Single-domain antibody mutants against an ABC transporter ATP-binding protein

The target was a bacterial amino acid ABC transporter ATP-binding protein: MEAIENHEDFNKGRCADHFSESEPILEIQHLGKKFGDNLVLLDIDFKTYPRDVICIIGASGSGKSTLLRCINMLETPSSGLVLHRGKHIPATGAHTADYRSKVGMVFQQFNLFSNLTVLDNCMLGLRKILKLPKNEARARSIKYLMKVGMAPYINAKPHQLSGGQQQRVAIARALSMEPEVLLFDEPTSALDPEMVGEVLDVMRALAKEGLTMIIVTHEMAFARDVSTRTVFMDQGIIVEDERPEVLFTRPREERTKEFLTRFMAH

The starting binder was this nanobody, numbered sequentially rather than by an antibody scheme: QVQLQESGGGLVQPGGSLRLSCAASGSISSENIMGWYRQVPGKERELVATINSSGGTIFADSARGRFTISRGNAKNTVYLQMNNLKPEDTAVYYCWSVSLRIGSPDTWGQGTQVTVSS

Predicted starting complex, target first:
Amino acid sequence: MEAIENHEDFNKGRCADHFSESEPILEIQHLGKKFGDNLVLLDIDFKTYPRDVICIIGASGSGKSTLLRCINMLETPSSGLVLHRGKHIPATGAHTADYRSKVGMVFQQFNLFSNLTVLDNCMLGLRKILKLPKNEARARSIKYLMKVGMAPYINAKPHQLSGGQQQRVAIARALSMEPEVLLFDEPTSALDPEMVGEVLDVMRALAKEGLTMIIVTHEMAFARDVSTRTVFMDQGIIVEDERPEVLFTRPREERTKEFLTRFMAH
Amino acid sequence: QVQLQESGGGLVQPGGSLRLSCAASGSISSENIMGWYRQVPGKERELVATINSSGGTIFADSARGRFTISRGNAKNTVYLQMNNLKPEDTAVYYCWSVSLRIGSPDTWGQGTQVTVSS
Repeated sequence: MEAIENHEDFNKGRCADHFSESEPILEIQHLGKKFGDNLVLLDIDFKTYPRDVICIIGASGSGKSTLLRCINMLETPSSGLVLHRGKHIPATGAHTADYRSKVGMVFQQFNLFSNLTVLDNCMLGLRKILKLPKNEARARSIKYLMKVGMAPYINAKPHQLSGGQQQRVAIARALSMEPEVLLFDEPTSALDPEMVGEVLDVMRALAKEGLTMIIVTHEMAFARDVSTRTVFMDQGIIVEDERPEVLFTRPREERTKEFLTRFMAH
Repeated sequence: QVQLQESGGGLVQPGGSLRLSCAASGSISSENIMGWYRQVPGKERELVATINSSGGTIFADSARGRFTISRGNAKNTVYLQMNNLKPEDTAVYYCWSVSLRIGSPDTWGQGTQVTVSS
């Protein structure tokens, strides 16, 4: 109980004049996922609190991206519950669509619409989901494109951009919805090495600003230096969920130690 | 607690020029984006130009080449120089400012009328 609350979020009912008690924004209860007979997530219990920066690490095939996609409801859980601020999110319905507007996602492969400009990619959710008037959607899109350094390219189409530039646009698109949580699914894995730093710098700035983030990544230096929690997954379970200074220097679980020894040696 | 005050509007003949000014009071950061929108009665507000804290600018297509935007020395003032004005530029012009922090609200001025007619 107290482990999560030691990062300035004390138990409910304590004095609130200097600190807020926080309830989880997202809670995953006994989540399982299978594809046919292939059981990818076994039994995941997981909570996300306001201002958390959670990096999920682990070997390929450990279920990291599947977990993220179940949280975003792009994949329907086979069992278990996803709760948003204490309310169960069903697989479909109007409540689920509202939930998705509050939980943004940045994909490994960008997922920009190739026939739309940078500006129009950012405006789409604002116009169709949030129903903002056109000029309000434009102003808000420009704000977030400026935030990620892509404002000079508002009239460009995705094929005119580097992978790093496309990913910064994808981040701006997600931010323009002003989400409660932003999910990143291997945001640098498809990028040339020289472009990785641009994207990580944007993410670092967002973390510093206090955005709640859940990041599936292989960037161990980023996880160590930026996260408030690092989560190690292996073979469909969460093996360890700790502060990065604990996990990276004195991990409690042998599987975590073995992973870090092998991965950090490279 | 932040207020924006426009000035410099008025009546001008086609082909003429006007310079709009916007002064921010209160706690507007020099890091804010500032700019101008305009609204013709019965239509939605549309972007005219913006300028960020580093001096980077964005212009609507209708303004490109005819208008320039700049910030004053203290960066709490923004100017819109409008040249070669046309009747279709007739509108209420609003100063606009926003912090780049996620979720920060826009701030709008009261507006100043620009009328381009013979």

All structures and binding effects described here were computed, not measured.

The first mutant, V98W, changed a CDR3 valine that lay against target Lys143. The predicted interaction with the target benefited greatly. Trp98 reached Tyr144 and Lys147 as well as Lys143, and binder Asp106 gained a salt bridge to Lys143, although binder Ser99 and Arg101 gave up backbone hydrogen bonds to that lysine. The broad indole ring probably covered the nonpolar stems of the helix's lysines better than valine could. This mutant became the parent sequence.

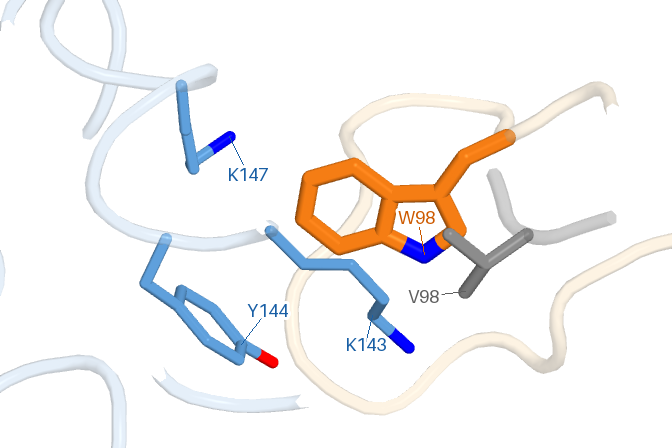
V98W is shown with target Lys143, Tyr144 and Lys147, with the old side chain gray, the new one orange and the target's residues blue. Dashes in these pictures mark polar contacts in a single prediction; the text follows the consensus of the predictions, so the two can differ.

L100I/G103I changed two CDR3 residues. Leu100 had rested on target Lys147 and made a backbone hydrogen bond to it, while Gly103 had a backbone hydrogen bond to target Tyr144. Predicted affinity was severely compromised. The mutant could not be placed reliably on the target, so no new contacts could be read. Isoleucine branches close to the backbone and may have strained the loop at either position.

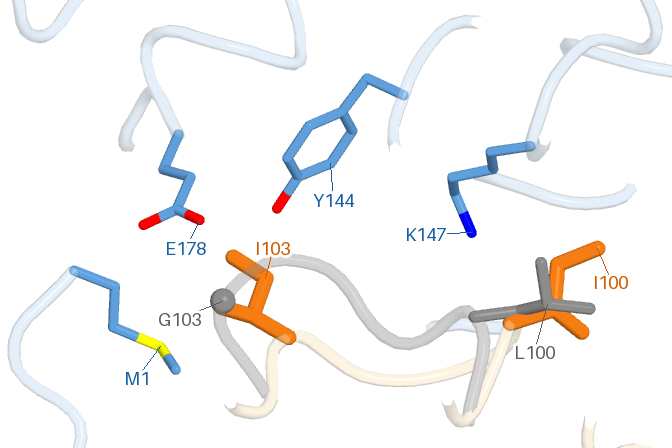
L100I/G103I is overlaid on the parent's pose, with target Met1, Tyr144, Lys147 and Glu178.

R101I/G103E replaced Arg101, which lay against target Glu209, and again the glycine bonded to Tyr144. The calculations suggested much weaker binding, and gave no dependable pose. The changes removed a positive charge and added a negative one near target Glu178 and Glu209, so poorer charge matching was a plausible cause, though their effects could not be separated.

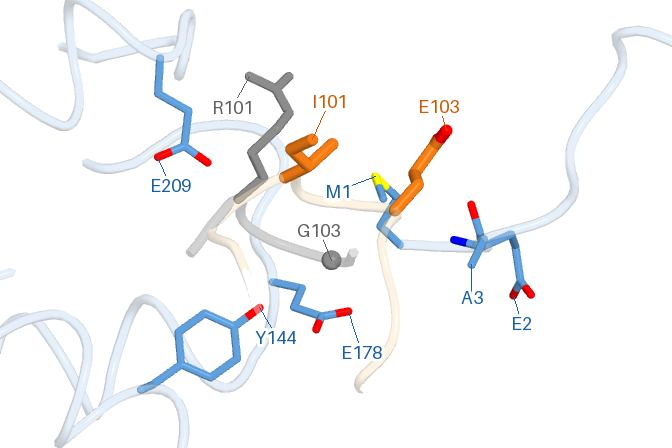
R101I/G103E is overlaid on the parent's pose, with target residues including Tyr144, Glu178 and Glu209.

S104L changed a CDR3 serine that only grazed target Lys143 in the parent sequence. The modelled interaction suffered badly, and no clear binding arrangement emerged. So slight a contact did not explain the loss. A small polar residue may have been needed for the loop's own shape.

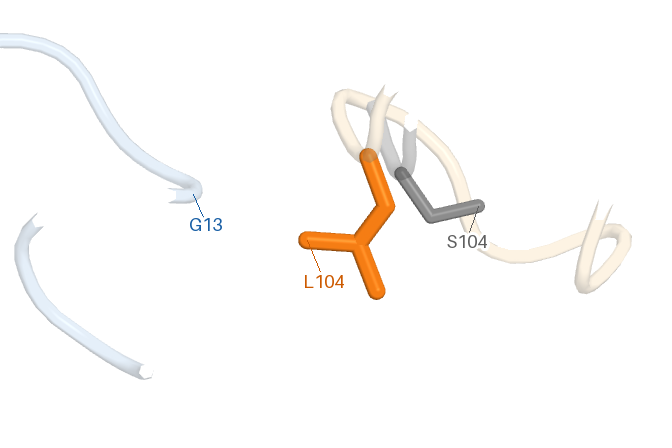
S104L is shown with target Gly13.

N52S/G103K combined a change at CDR2 Asn52, which had no consistent target contact, with another replacement of the glycine bonded to Tyr144. Predicted affinity was greatly improved. Lys103 kept that backbone bond, lay against target Glu178 and hydrogen-bonded to the backbone of Pro179, while Ser52 just brushed Met146. Elsewhere, binder Leu47 met Ala139 and Phe59 gained a backbone hydrogen bond to Arg138, although Ile102 lost its side-chain contacts with Glu209 and Leu211.

Position 103 evidently had room for a side chain, and lysine may have suited this acidic loop better than isoleucine or glutamate. Neither change was tested alone, however, and both were carried into the parent sequence.

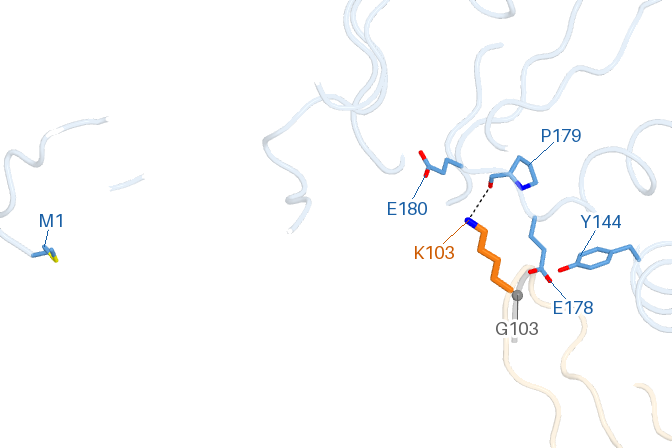
G103K is shown with target residues including Tyr144, Glu178, Pro179 and Glu180.

I33V/R101L shortened CDR1 Ile33, which touched target Lys143 and Met146, and replaced the arginine beside Glu209. Binding was expected to weaken sharply. Val33 reached only Met146, and Leu101 stayed against Glu209 without a charge to complement it. Binder Leu100 and Ile102 picked up contacts, but Leu47 came away from Ala139 and Ile142, and Phe59 lost its bond to Arg138. Either the shorter side chain or the missing charge could have unsettled the fit.

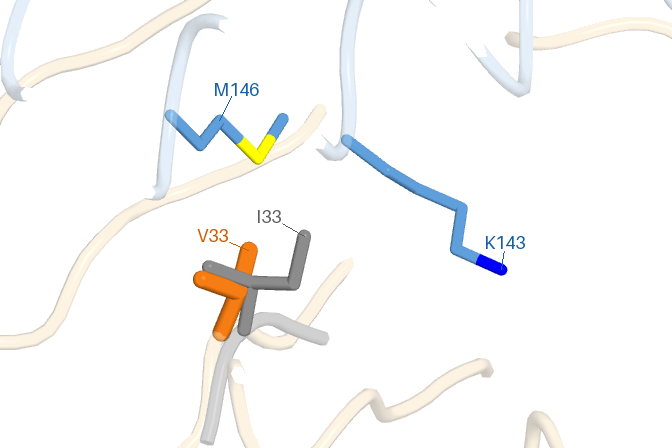
I33V is shown with target Lys143 and Met146.

W98F put a smaller aromatic ring in place of the tryptophan spanning target Lys143, Tyr144 and Lys147. The predicted interaction suffered heavily, leaving the binder's placement uncertain. Since both valine and phenylalanine did much worse than tryptophan, this site probably needed the indole's size and shape, and aromatic character alone was not enough.

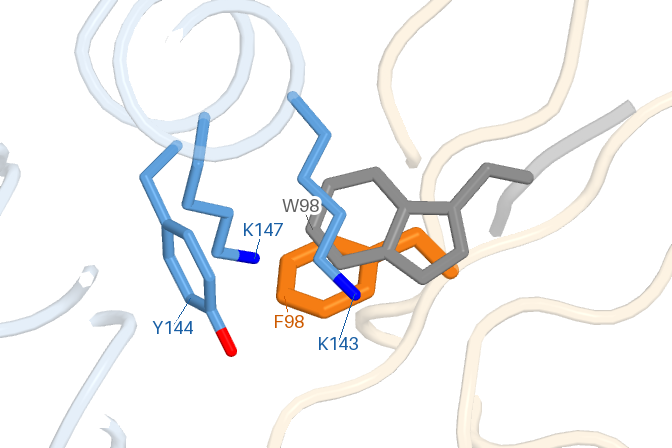
W98F is shown with target Lys143, Tyr144 and Lys147.

I102L/K103R made two conservative changes in CDR3. Ile102 had nestled against target Tyr144, Leu175 and Glu178, with a backbone hydrogen bond to Glu209, and Lys103 had engaged Tyr144, Glu178 and Pro179. Predicted affinity was essentially unaltered. Leu102 kept the backbone bond but shifted to Lys147, Leu206, Glu209 and Leu211, while Arg103 only skimmed Pro179, Glu180 and Gly210. The new nonpolar contacts may have made up for those lost. The parent sequence was retained.

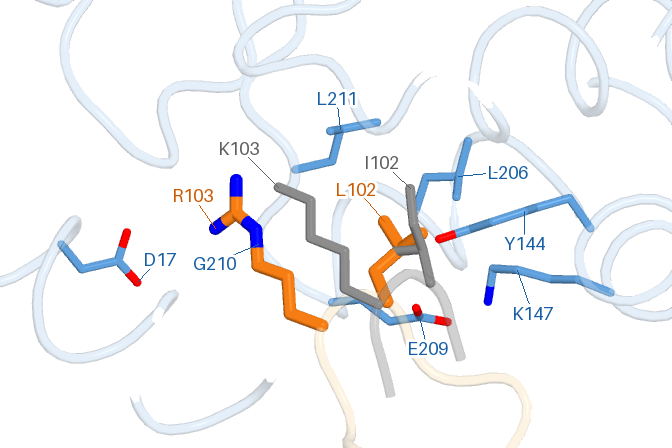
I102L/K103R is shown with target residues including Tyr144, Lys147, Leu206, Glu209 and Leu211.

F59H/R101M changed CDR2 Phe59, with its backbone hydrogen bond to target Arg138, and once more the arginine beside Glu209. The models pointed to far weaker binding. His59 made no lasting contact, Met101 remained against Glu209, and framework Glu44 and Leu47 lost touch with target Asn135 and Ala139. Every uncharged replacement of Arg101 had now fared poorly, which suggested that its charge mattered, but each had come with a second change.

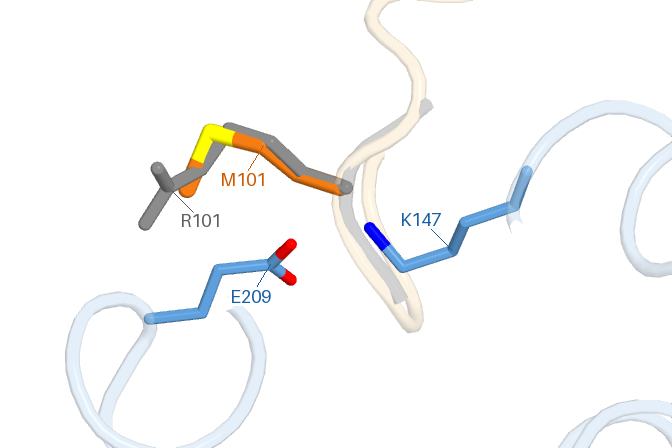
R101M is shown with target Lys147 and Glu209.

I33L/G56V altered the isoleucine on target Lys143 and Met146, together with a CDR2 glycine at the fringe of Met146. The computed interaction clearly benefited. Leu33 kept both contacts, and Val56 settled against Met146 and Pro152. Binder Leu100 also reached Met146 and Glu44 gained a hydrogen bond to Asn135, while Thr50 left Met146 and Trp98 left Lys147. Fuller nonpolar cover around the methionine was a likely explanation, though the credit could not be divided. This mutant became the parent sequence.

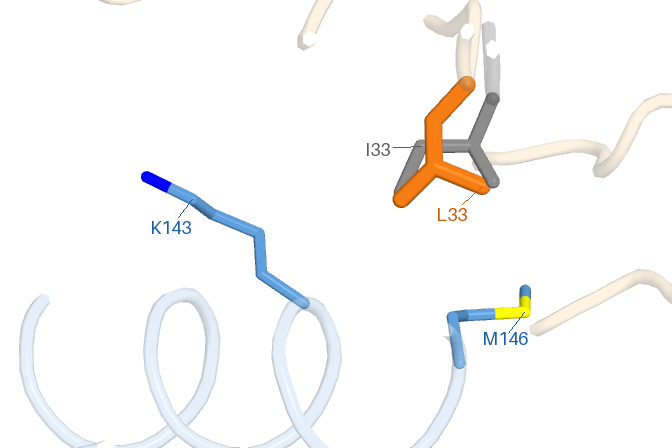
I33L is shown with target Lys143 and Met146.

L33N/I102R put polar side chains in place of Leu33, on target Lys143 and Met146, and Ile102, on Tyr144, Leu175 and Glu178. Predicted affinity was badly compromised, and no trustworthy pose was found. Burying an amide against methionine, or a charge against tyrosine and leucine, would probably have been costly, even with glutamates nearby.

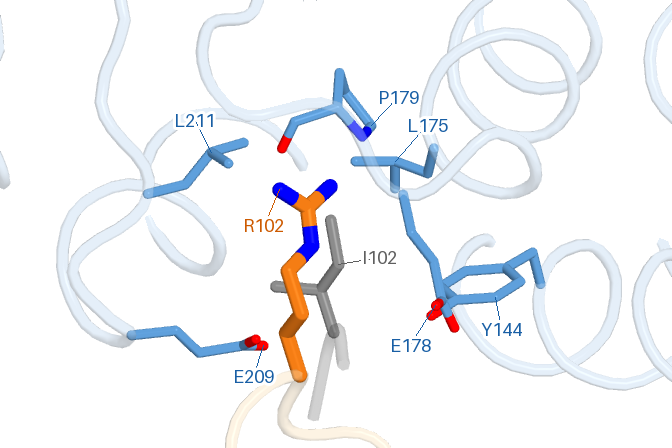
I102R is overlaid on the parent's pose, with target residues including Tyr144, Leu175, Glu178 and Glu209.

K103H changed only the lysine that engaged target Tyr144, Glu178 and Pro179. Binding was expected to stay about the same. His103 made just glancing contact with Glu209, Gly210 and Leu211. Binder Ile102 moved from Tyr144 and Leu175 to Lys147 and Glu209, and Trp98 regained Lys147. The loop seemed able to resettle, so the lysine's particular contacts were apparently dispensable and may not have explained the earlier gain from N52S/G103K. Lys103 stayed in the parent sequence.

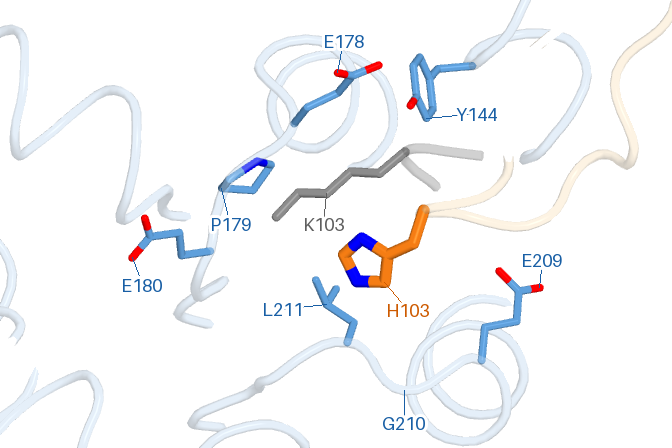
K103H is shown with target residues including Tyr144, Glu178, Pro179 and Glu209.

I58L/I102K changed CDR2 Ile58, which sat among target Ile142, Met146, Ala151 and Ile154, and the isoleucine on Tyr144, Leu175 and Glu178. The modelled interaction suffered greatly, and the complex could not be positioned with any certainty. As with arginine, a charge at 102 probably suited its largely nonpolar surroundings poorly. Leucine's different branching might also have disturbed the fit at 58.

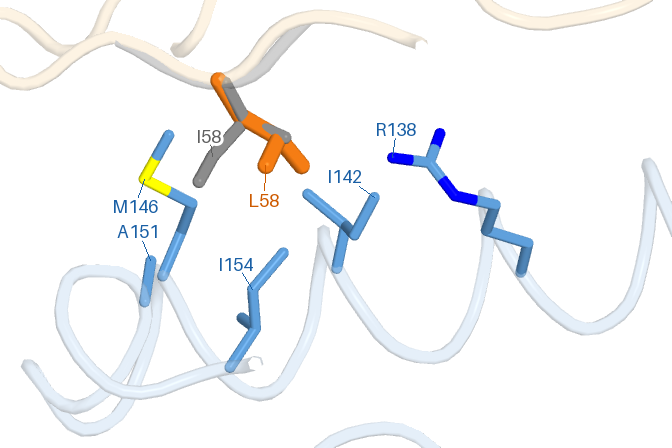
I58L is overlaid on the parent's pose, with target Arg138, Ile142, Met146, Ala151 and Ile154.

L33A/V56A trimmed Leu33, on target Lys143 and Met146, and Val56, on Met146 and Pro152. Predicted affinity was strongly compromised, with no reliable pose to inspect. The alanines probably left Met146 poorly covered. Earlier parents had tolerated glycine at 56, which made position 33 the likelier cause, although this was not tested separately.

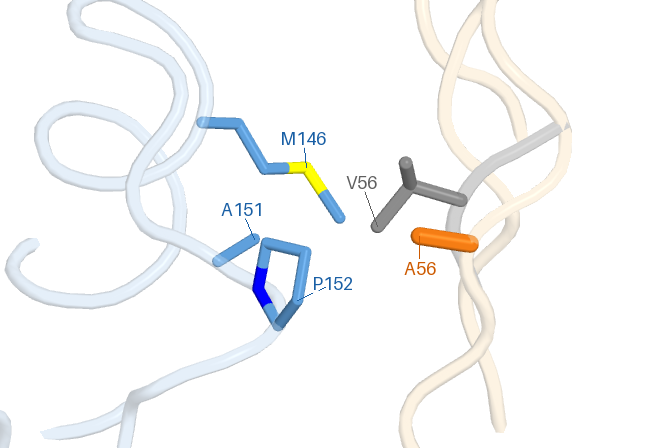
V56A is shown with target Met146, Ala151 and Pro152.

The best design carried I33L/N52S/G56V/V98W/G103K. It had a confidently modelled interface and was predicted to bind far better than the starting nanobody.

Its sequence was: QVQLQESGGGLVQPGGSLRLSCAASGSISSENLMGWYRQVPGKERELVATISSSGVTIFADSARGRFTISRGNAKNTVYLQMNNLKPEDTAVYYCWSWSLRIKSPDTWGQGTQVTVSS

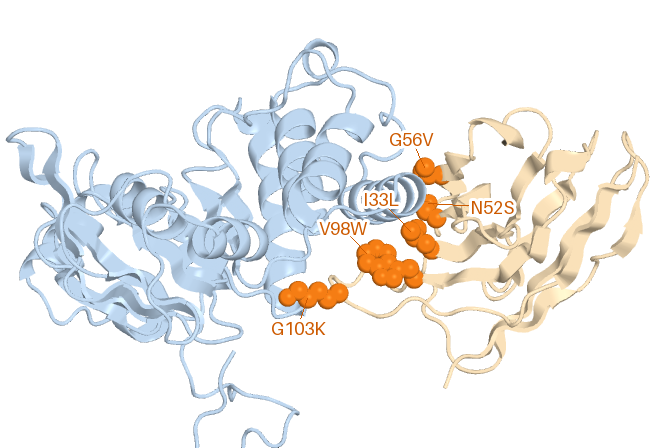
The whole final complex is shown with the target pale blue, the binder pale orange and the side chains that differ from the start as orange spheres.

Overall, the predictions favored close nonpolar cover of the target helix running through Ile142, Lys143, Tyr144, Met146 and Lys147. The clearest preference was for tryptophan at binder position 98, over Lys143 and Tyr144. Around Met146 and the neighboring loop, they favored leucine or isoleucine at 33, valine at 56, isoleucine at 58 and leucine at 100. Position 102 accepted isoleucine or leucine, facing the patch formed by target Tyr144, Leu175 and Leu211.

At the edges, the favored design kept binder Arg101 beside Glu209, Asp106 paired with Lys143, Phe59 bonded through the backbone to Arg138, and framework Glu44 and Leu47 against Asn135 and Ala139. Position 103, near the target's acidic loop, tolerated lysine, arginine or histidine.

The predictions argued most directly against a smaller residue at 98 and leucine at 104. On the weaker evidence of paired changes, they also disfavored small or polar residues at 33, positive charge at 102, uncharged replacements of Arg101, and isoleucine or glutamate at 103.